Student: Which surface does this minibinder cover on archaeal translation initiation factor 2 subunit beta?

The target: MAEYDYDELLNRAQNEVKDPEKTQKSRFEIPKADVYKEGNVTIINNLLTIAKKFNRDPDHLIKFLADKLGTSGKKKDEKASFKGSFSQNYINNRIKEYTETYLFCYECKSPDTRFVKVDDVKMLKCDACGARKSLQSVTK

The starting binder: SPAYQKIFLKYLKKAAKEKDKKIAILIARKLIRYLKRVKRKLPGAKFMIELMIEFSEEMLEKVENN

The two are predicted to dock like this:
Amino acid sequence: MAEYDYDELLNRAQNEVKDPEKTQKSRFEIPKADVYKEGNVTIINNLLTIAKKFNRDPDHLIKFLADKLGTSGKKKDEKASFKGSFSQNYINNRIKEYTETYLFCYECKSPDTRFVKVDDVKMLKCDACGARKSLQSVTK
Amino acid sequence: SPAYQKIFLKYLKKAAKEKDKKIAILIARKLIRYLKRVKRKLPGAKFMIELMIEFSEEMLEKVENN
């Protein structure tokens, strides 16, 4: 009796679960910013959707972006606006930097992380491996 | 390696090698239910278990359409 051709699926499954660090980096989909420019203002139409994907406070993401863009930002509805003109690609690269700084565990690269406060120190806590990383050098 | 990873690989392979289509469907469905339960109990494994569920759902779809 011929076995149906499931070998490709089995090989993918084995390879992806055996190397979680690589898999998490390649499989975690960072939503692309939907950028619109109006005058000297750059608007990210889907900012809150992006923050929700990260399970993070949108105000934290907005402050990070404002700091990296060297400008001010504010939230309105699902959107964020930033003074200045910035390309969609530049903003997407800053959002990727946000995930590397504040989302992925520094030890095991799991995105299953959250912010905690231990003795007034803000930390990134990994629920996958238990590692904790101080965030004092990147205050918020 | 975690037990849920070993169980995932074991039963994904078992579904793939099962000659009886109805039994293969049942194996894949039971695997998906198991992984969903583990996901609720182990929040630190959420991302990897969701990936395992996606593979198991892909297997189920292939078996159903075969």

Tutor: Mainly the helical stretch near the target's N-terminus, plus adjoining loops and strands. All structures and binding effects here are computational judgments of a predicted interface, not measurements.

Student: Binder Leu51 touches target Arg27, while Gly44 and Val63 only graze the target. Does p.Gly44His/p.Leu51Val/p.Val63Ile help, hurt or do neither?

Tutor: It is predicted to help, and becomes the template, our best design so far. His44 hydrogen-bonds to target Asn55 and meets target Arg114, Val51 touches target Thr23 and Arg27, and Ile63 rests on target Tyr6. Fuller packing may explain it, but no substitution earns individual credit.

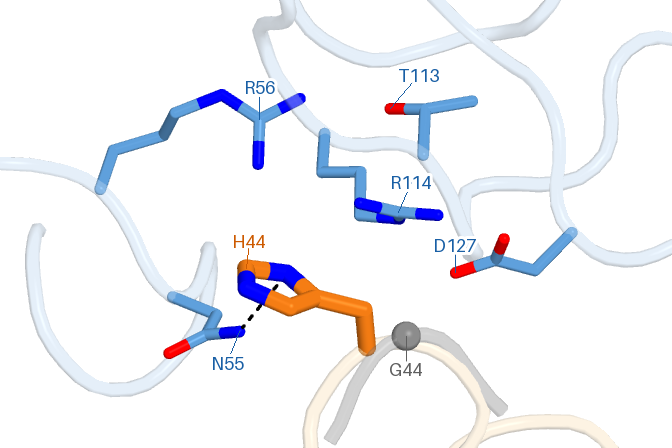
p.Gly44His near target Asn55 and Arg114, old binder overlaid on the new pose: old side chain gray, new orange, target blue. Here and below, any dashes link polar atoms that lie close in one sampled model; the description keeps to bonds found in a majority of the models.

Student: Binder Phe55 lies against target Leu9, Arg12, Ala13 and Glu16. Does p.His44Tyr/p.Phe55Gly make binding less effective?

Tutor: Yes, far less, by prediction. The mutant cannot be placed reliably. Glycine removes a broad packing surface and may loosen the helix, though Tyr44 could contribute.

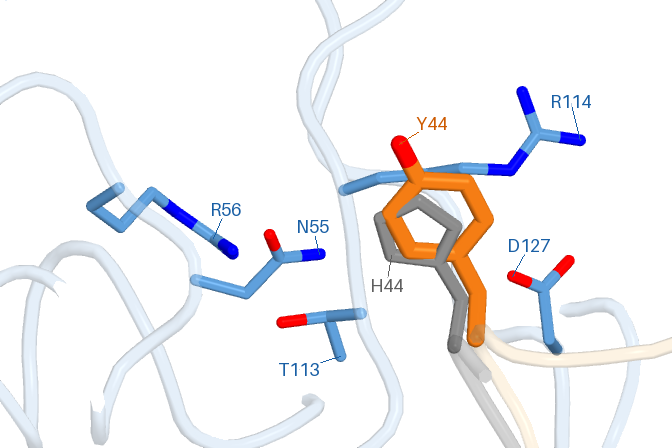
p.His44Tyr beside target Asn55 and Arg114.

Student: Binder Leu9 touches target Gln14 and Val17. How does p.Leu9Phe/p.His44Lys/p.Phe55Leu change affinity?

Tutor: Predicted affinity falls steeply. Phe9 adds target Ala13 and Lys18, but Lys44 only brushes target Asn55, and Leu55 keeps just target Ala13. Those losses probably outweigh the additions.

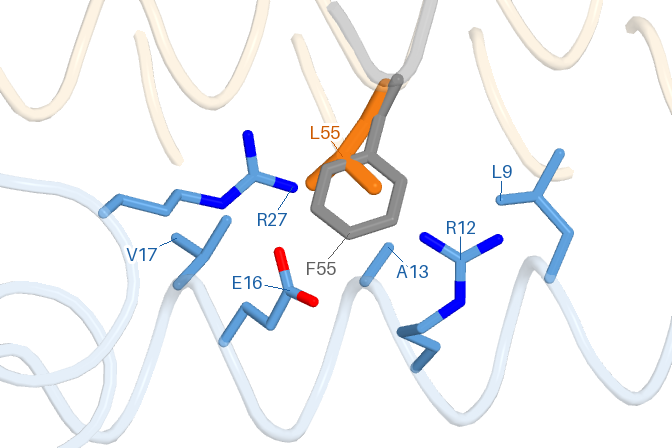
p.Phe55Leu facing target Leu9, Arg12, Ala13 and Glu16.

Student: Binder Lys17 and Val38 lack steady target contacts. How would p.Lys17Arg/p.Val38Leu fare against the template?

Tutor: Better, in the prediction, so it becomes the template. Arg17 forms a salt bridge with target Asp7, while Leu38 stays off the interface. Arginine's forked tip suits a carboxylate, though leucine might also stabilize its own helix.

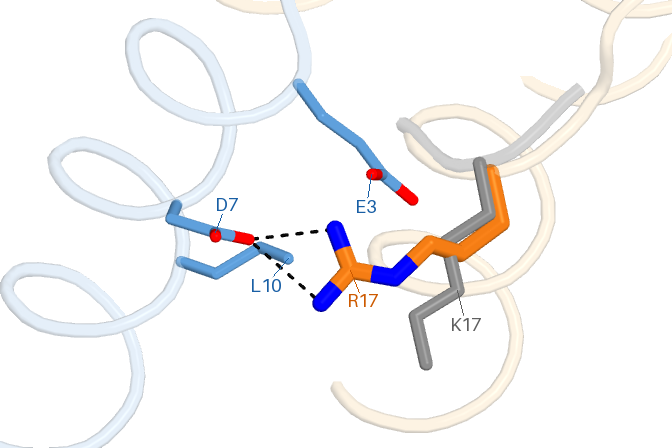
p.Lys17Arg near target Glu3, Asp7 and Leu10.

Student: Binder Leu42 and Glu57 also lack steady partners on the target. Does p.Leu42Met/p.Glu57Lys leave affinity intact?

Tutor: Yes, computed affinity is about the same, presumably because neither replacement engages the target. The template stays.

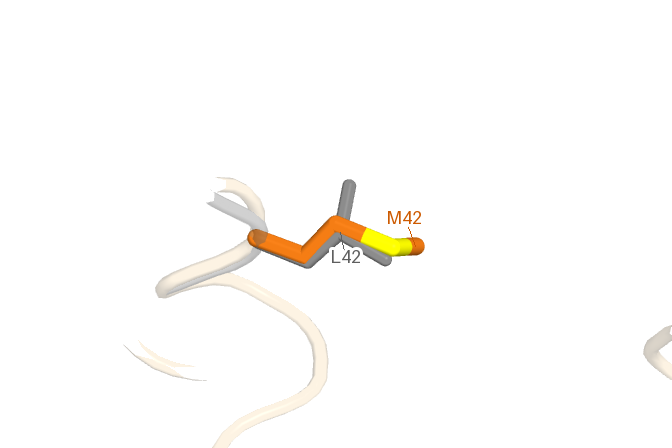
p.Leu42Met, with no target residue close enough to draw.

Student: Binder Pro2 grazes target Asp127 and Ala128, and Phe8 covers target Ala13 and Val17. Would p.Pro2Phe/p.Phe8Tyr/p.His44Lys be a gain or a loss?

Tutor: A large predicted loss, with no dependable pose. A hydroxyl may be unwelcome on that nonpolar patch, or losing histidine may matter; the causes cannot be separated.

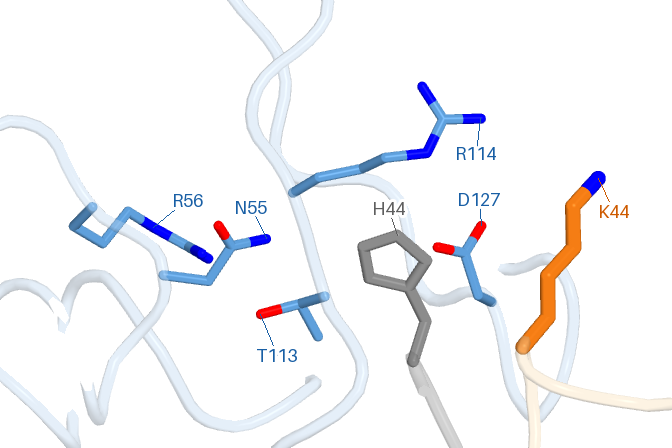
p.His44Lys beside target Asn55 and Arg114.

Student: Binder Leu26 is off the interface, and Glu54 pairs with target Arg27. How do you rate p.Leu26Arg/p.Glu54Asp?

Tutor: Neutral, by prediction, so the template stands. Arg26 finds no target partner, and Asp54 keeps the salt bridge, suggesting that a shorter acid suffices.

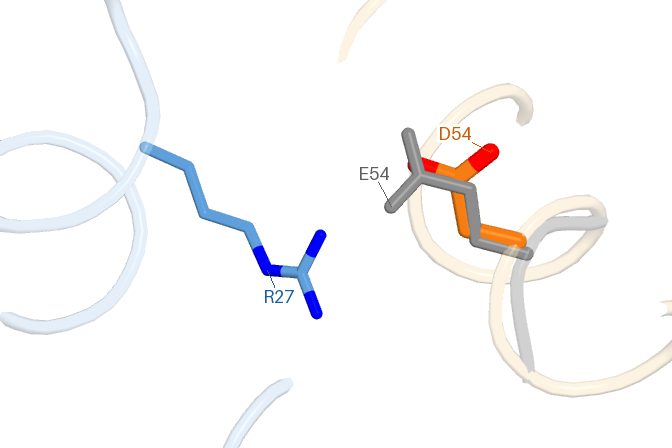
p.Glu54Asp opposite target Arg27.

Student: Does p.Phe8Ala/p.His44Arg, replacing the rings against target Val17 and Arg114, make the binder less effective?

Tutor: Yes, predicted binding is much poorer, and its placement uncertain. Alanine probably leaves a hydrophobic gap, and Arg44 may repel target Arg114.

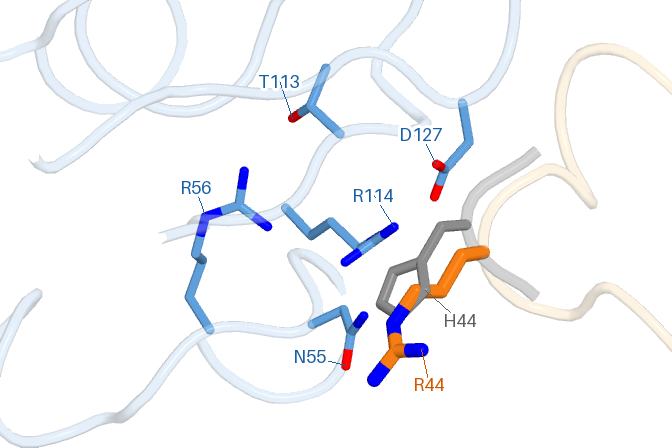
p.His44Arg near target Asn55, Arg56 and Arg114.

Student: Binder Leu9 now touches target Ala13, Gln14 and Val17, and Pro43 skims target Asn55. What does p.Leu9Ser/p.Pro43Asn do to affinity?

Tutor: It is expected to lower it sharply, and no trustworthy pose emerges. Serine is probably too small and polar for that patch, while losing proline may slacken the loop.

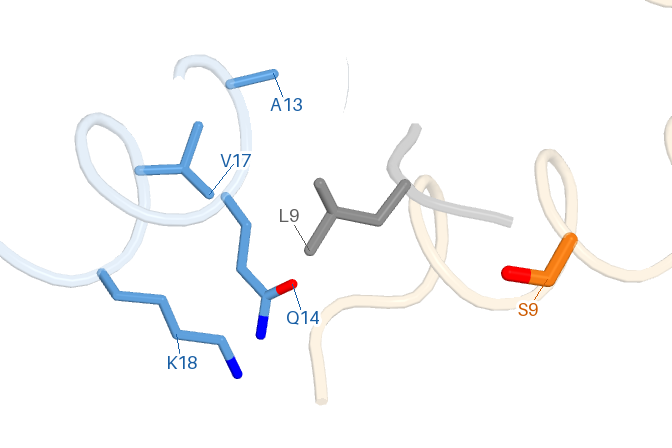
p.Leu9Ser overlaid on the earlier pose, near target Ala13, Gln14 and Val17.

Student: Binder Phe47 nestles among target Thr23, Gln24, Arg27, Phe28 and Pro111; Glu18 and Ala24 have no steady target contact. How would p.Glu18Leu/p.Ala24Gly/p.Phe47Ile fare?

Tutor: Far worse than the template, as modelled. Ile47 loses target Thr23 and Arg27, and binder residues 46 to 48 lose their backbone hydrogen bonds to target Asp112. Isoleucine may fit this pocket poorly, though Gly24 could also weaken its helix.

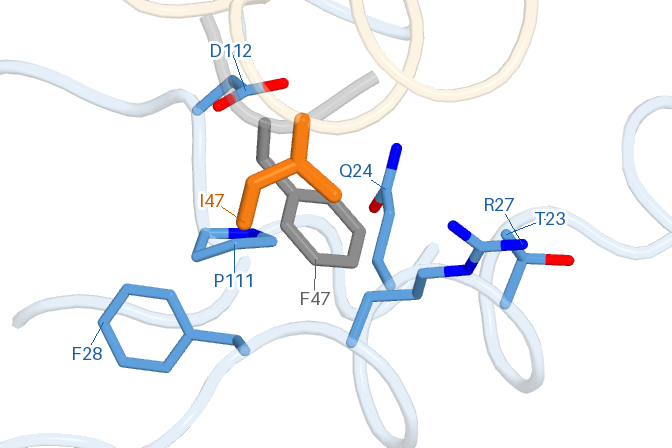
p.Phe47Ile among target Gln24, Phe28, Pro111 and Asp112.

Student: Does p.Arg17Asn/p.Phe47Tyr, changing target Asp7's partner and that pocket's occupant, preserve affinity?

Tutor: No, computed affinity drops greatly. The salt bridge disappears, and Tyr47 touches target Phe28, Pro111 and Asp112 but loses target Thr23, Gln24 and Arg27. Either the missing charge or the added hydroxyl could be responsible.

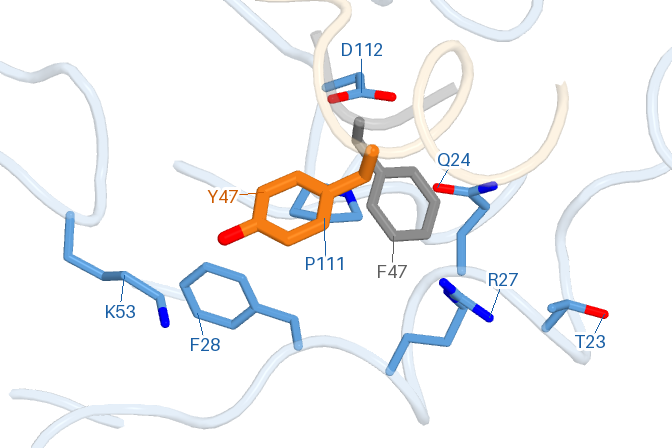
p.Phe47Tyr among target Phe28, Pro111 and Asp112.

Student: Binder Ile23, like Leu26, is off the interface, while Glu54 still pairs with target Arg27. Is p.Ile23Lys/p.Leu26Arg/p.Glu54Asp a gain or a loss?

Tutor: A predicted gain, and the new template. Asp54 keeps its bridge, and binder Asn66 picks up target Tyr4. The other two substitutions were neutral together, which points to Lys23, at least in their company. It has no steady target contact, so the mechanism is unclear.

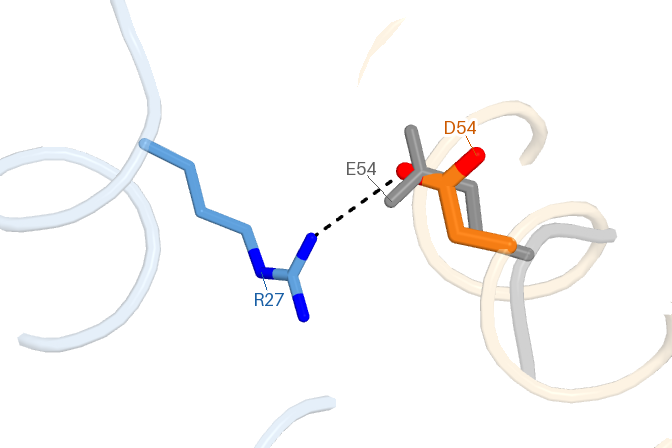
p.Glu54Asp beside target Arg27.

Student: Binder Gln5 grazes target Val17, Lys19 is off the interface, and His44 now touches target Arg114 and hydrogen-bonds to target Asp127. Does p.Gln5Tyr/p.Lys19Met/p.His44Lys help, hurt or neither?

Tutor: It hurts badly in the prediction. Tyr5 reaches target Val17 and Pro20, but Lys44 touches target Asp127 without the hydrogen bond, and binder Arg17 loses its bridge. Lysine may be a poor stand-in for histidine's ring.

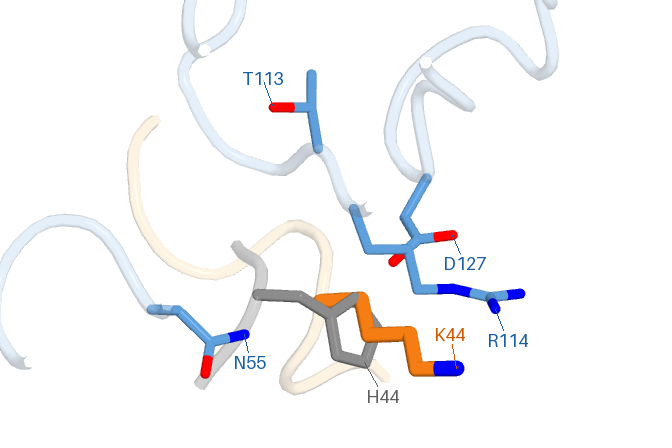
p.His44Lys near target Arg114 and Asp127.

Student: Binder Met59 lies against target Tyr6, Leu9 and Leu10. Does p.Lys19Arg/p.Met59Ala make binding less effective?

Tutor: No, it is predicted to be about equally effective, and the template stays. Arg19 remains off the interface, and Ala59 keeps only target Leu9. Other contacts shift, with binder Leu12 reaching target Leu9, perhaps compensating.

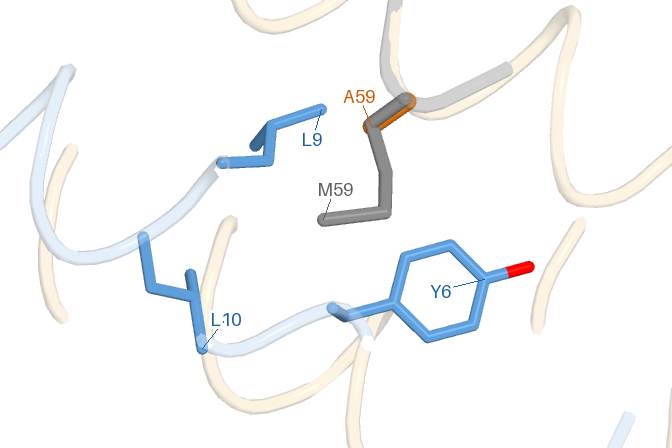
p.Met59Ala facing target Tyr6, Leu9 and Leu10.

Student: Binder Ala45 skims target Asp112, beside Phe47 in its pocket. How does p.Ala45Leu/p.Phe47Leu change affinity?

Tutor: Modelled affinity is much lower. Leu45 reaches target Asp127, but Leu47 misses target Phe28, and binder Lys46 and Arg17 lose polar contacts. Losing the ring or crowding the loop may unseat the binder.

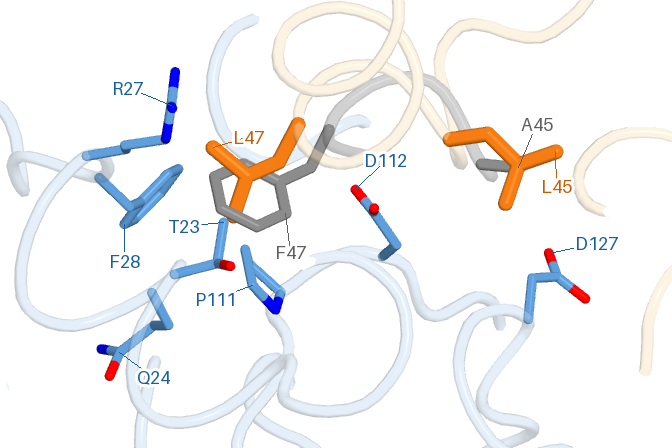
p.Ala45Leu/p.Phe47Leu near target Phe28, Asp112 and Asp127.

Student: Binder Met48 touches target Val17 and Thr23, and Val51 touches target Thr23 and Arg27. How would p.Met48Arg/p.Val51Phe fare?

Tutor: Far worse than the template, by prediction. Arg48 forms a salt bridge with target Glu16, and Phe51 meets target Glu16 and Arg27, yet binder Asp54 loses its bridge and His44 its bond to target Asp127. The added bulk probably displaces neighbouring interactions.

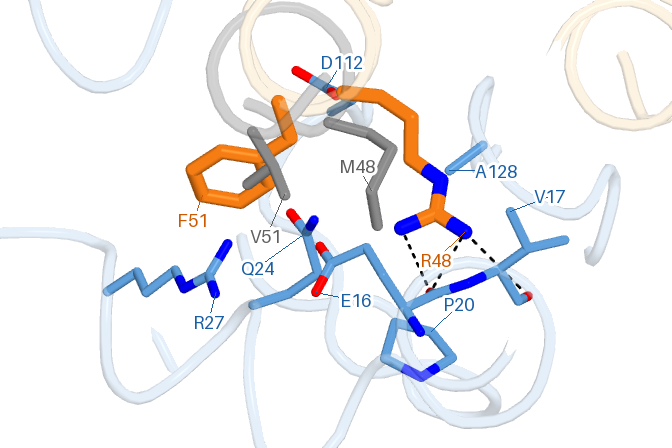
p.Met48Arg/p.Val51Phe near target Glu16, Val17 and Arg27.

Student: Which design is best overall?

Tutor: The mutant carrying p.Lys17Arg/p.Ile23Lys/p.Leu26Arg/p.Val38Leu/p.Gly44His/p.Leu51Val/p.Glu54Asp/p.Val63Ile. It is predicted to bind far better than the start, with a confidently modelled interface.

Its sequence: SPAYQKIFLKYLKKAAREKDKKKAIRIARKLIRYLKRLKRKLPHAKFMIEVMIDFSEEMLEKIENN

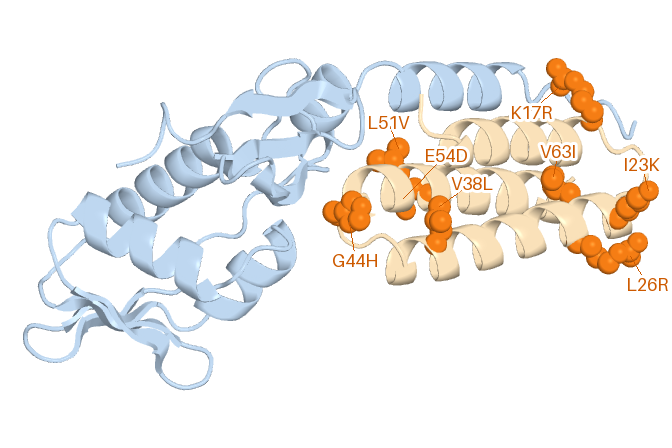
The final complex, target pale blue and binder pale orange, with side chains that differ from the start as orange spheres.

Student: What does this target want from a binder?

Tutor: The predictions favor large hydrophobic residues, binder Phe8, Leu9 and Phe55, around target Ala13 and Val17. They favor Phe47 in the pocket by target Phe28 and Pro111, with nearby backbone bonded to target Asp112, and His44 beside target Arg114 and Asp127. Complementary charges complete the interface: Arg17 for target Asp7, and either acid at position 54 for target Arg27. Binder position 59 appears to tolerate a small residue.

The predictions argue against shrinking those large hydrophobic residues or making them polar, replacing His44 or Phe47, and crowding positions 48 and 51. Because the substitutions come in groups, these preferences for single positions remain inferences.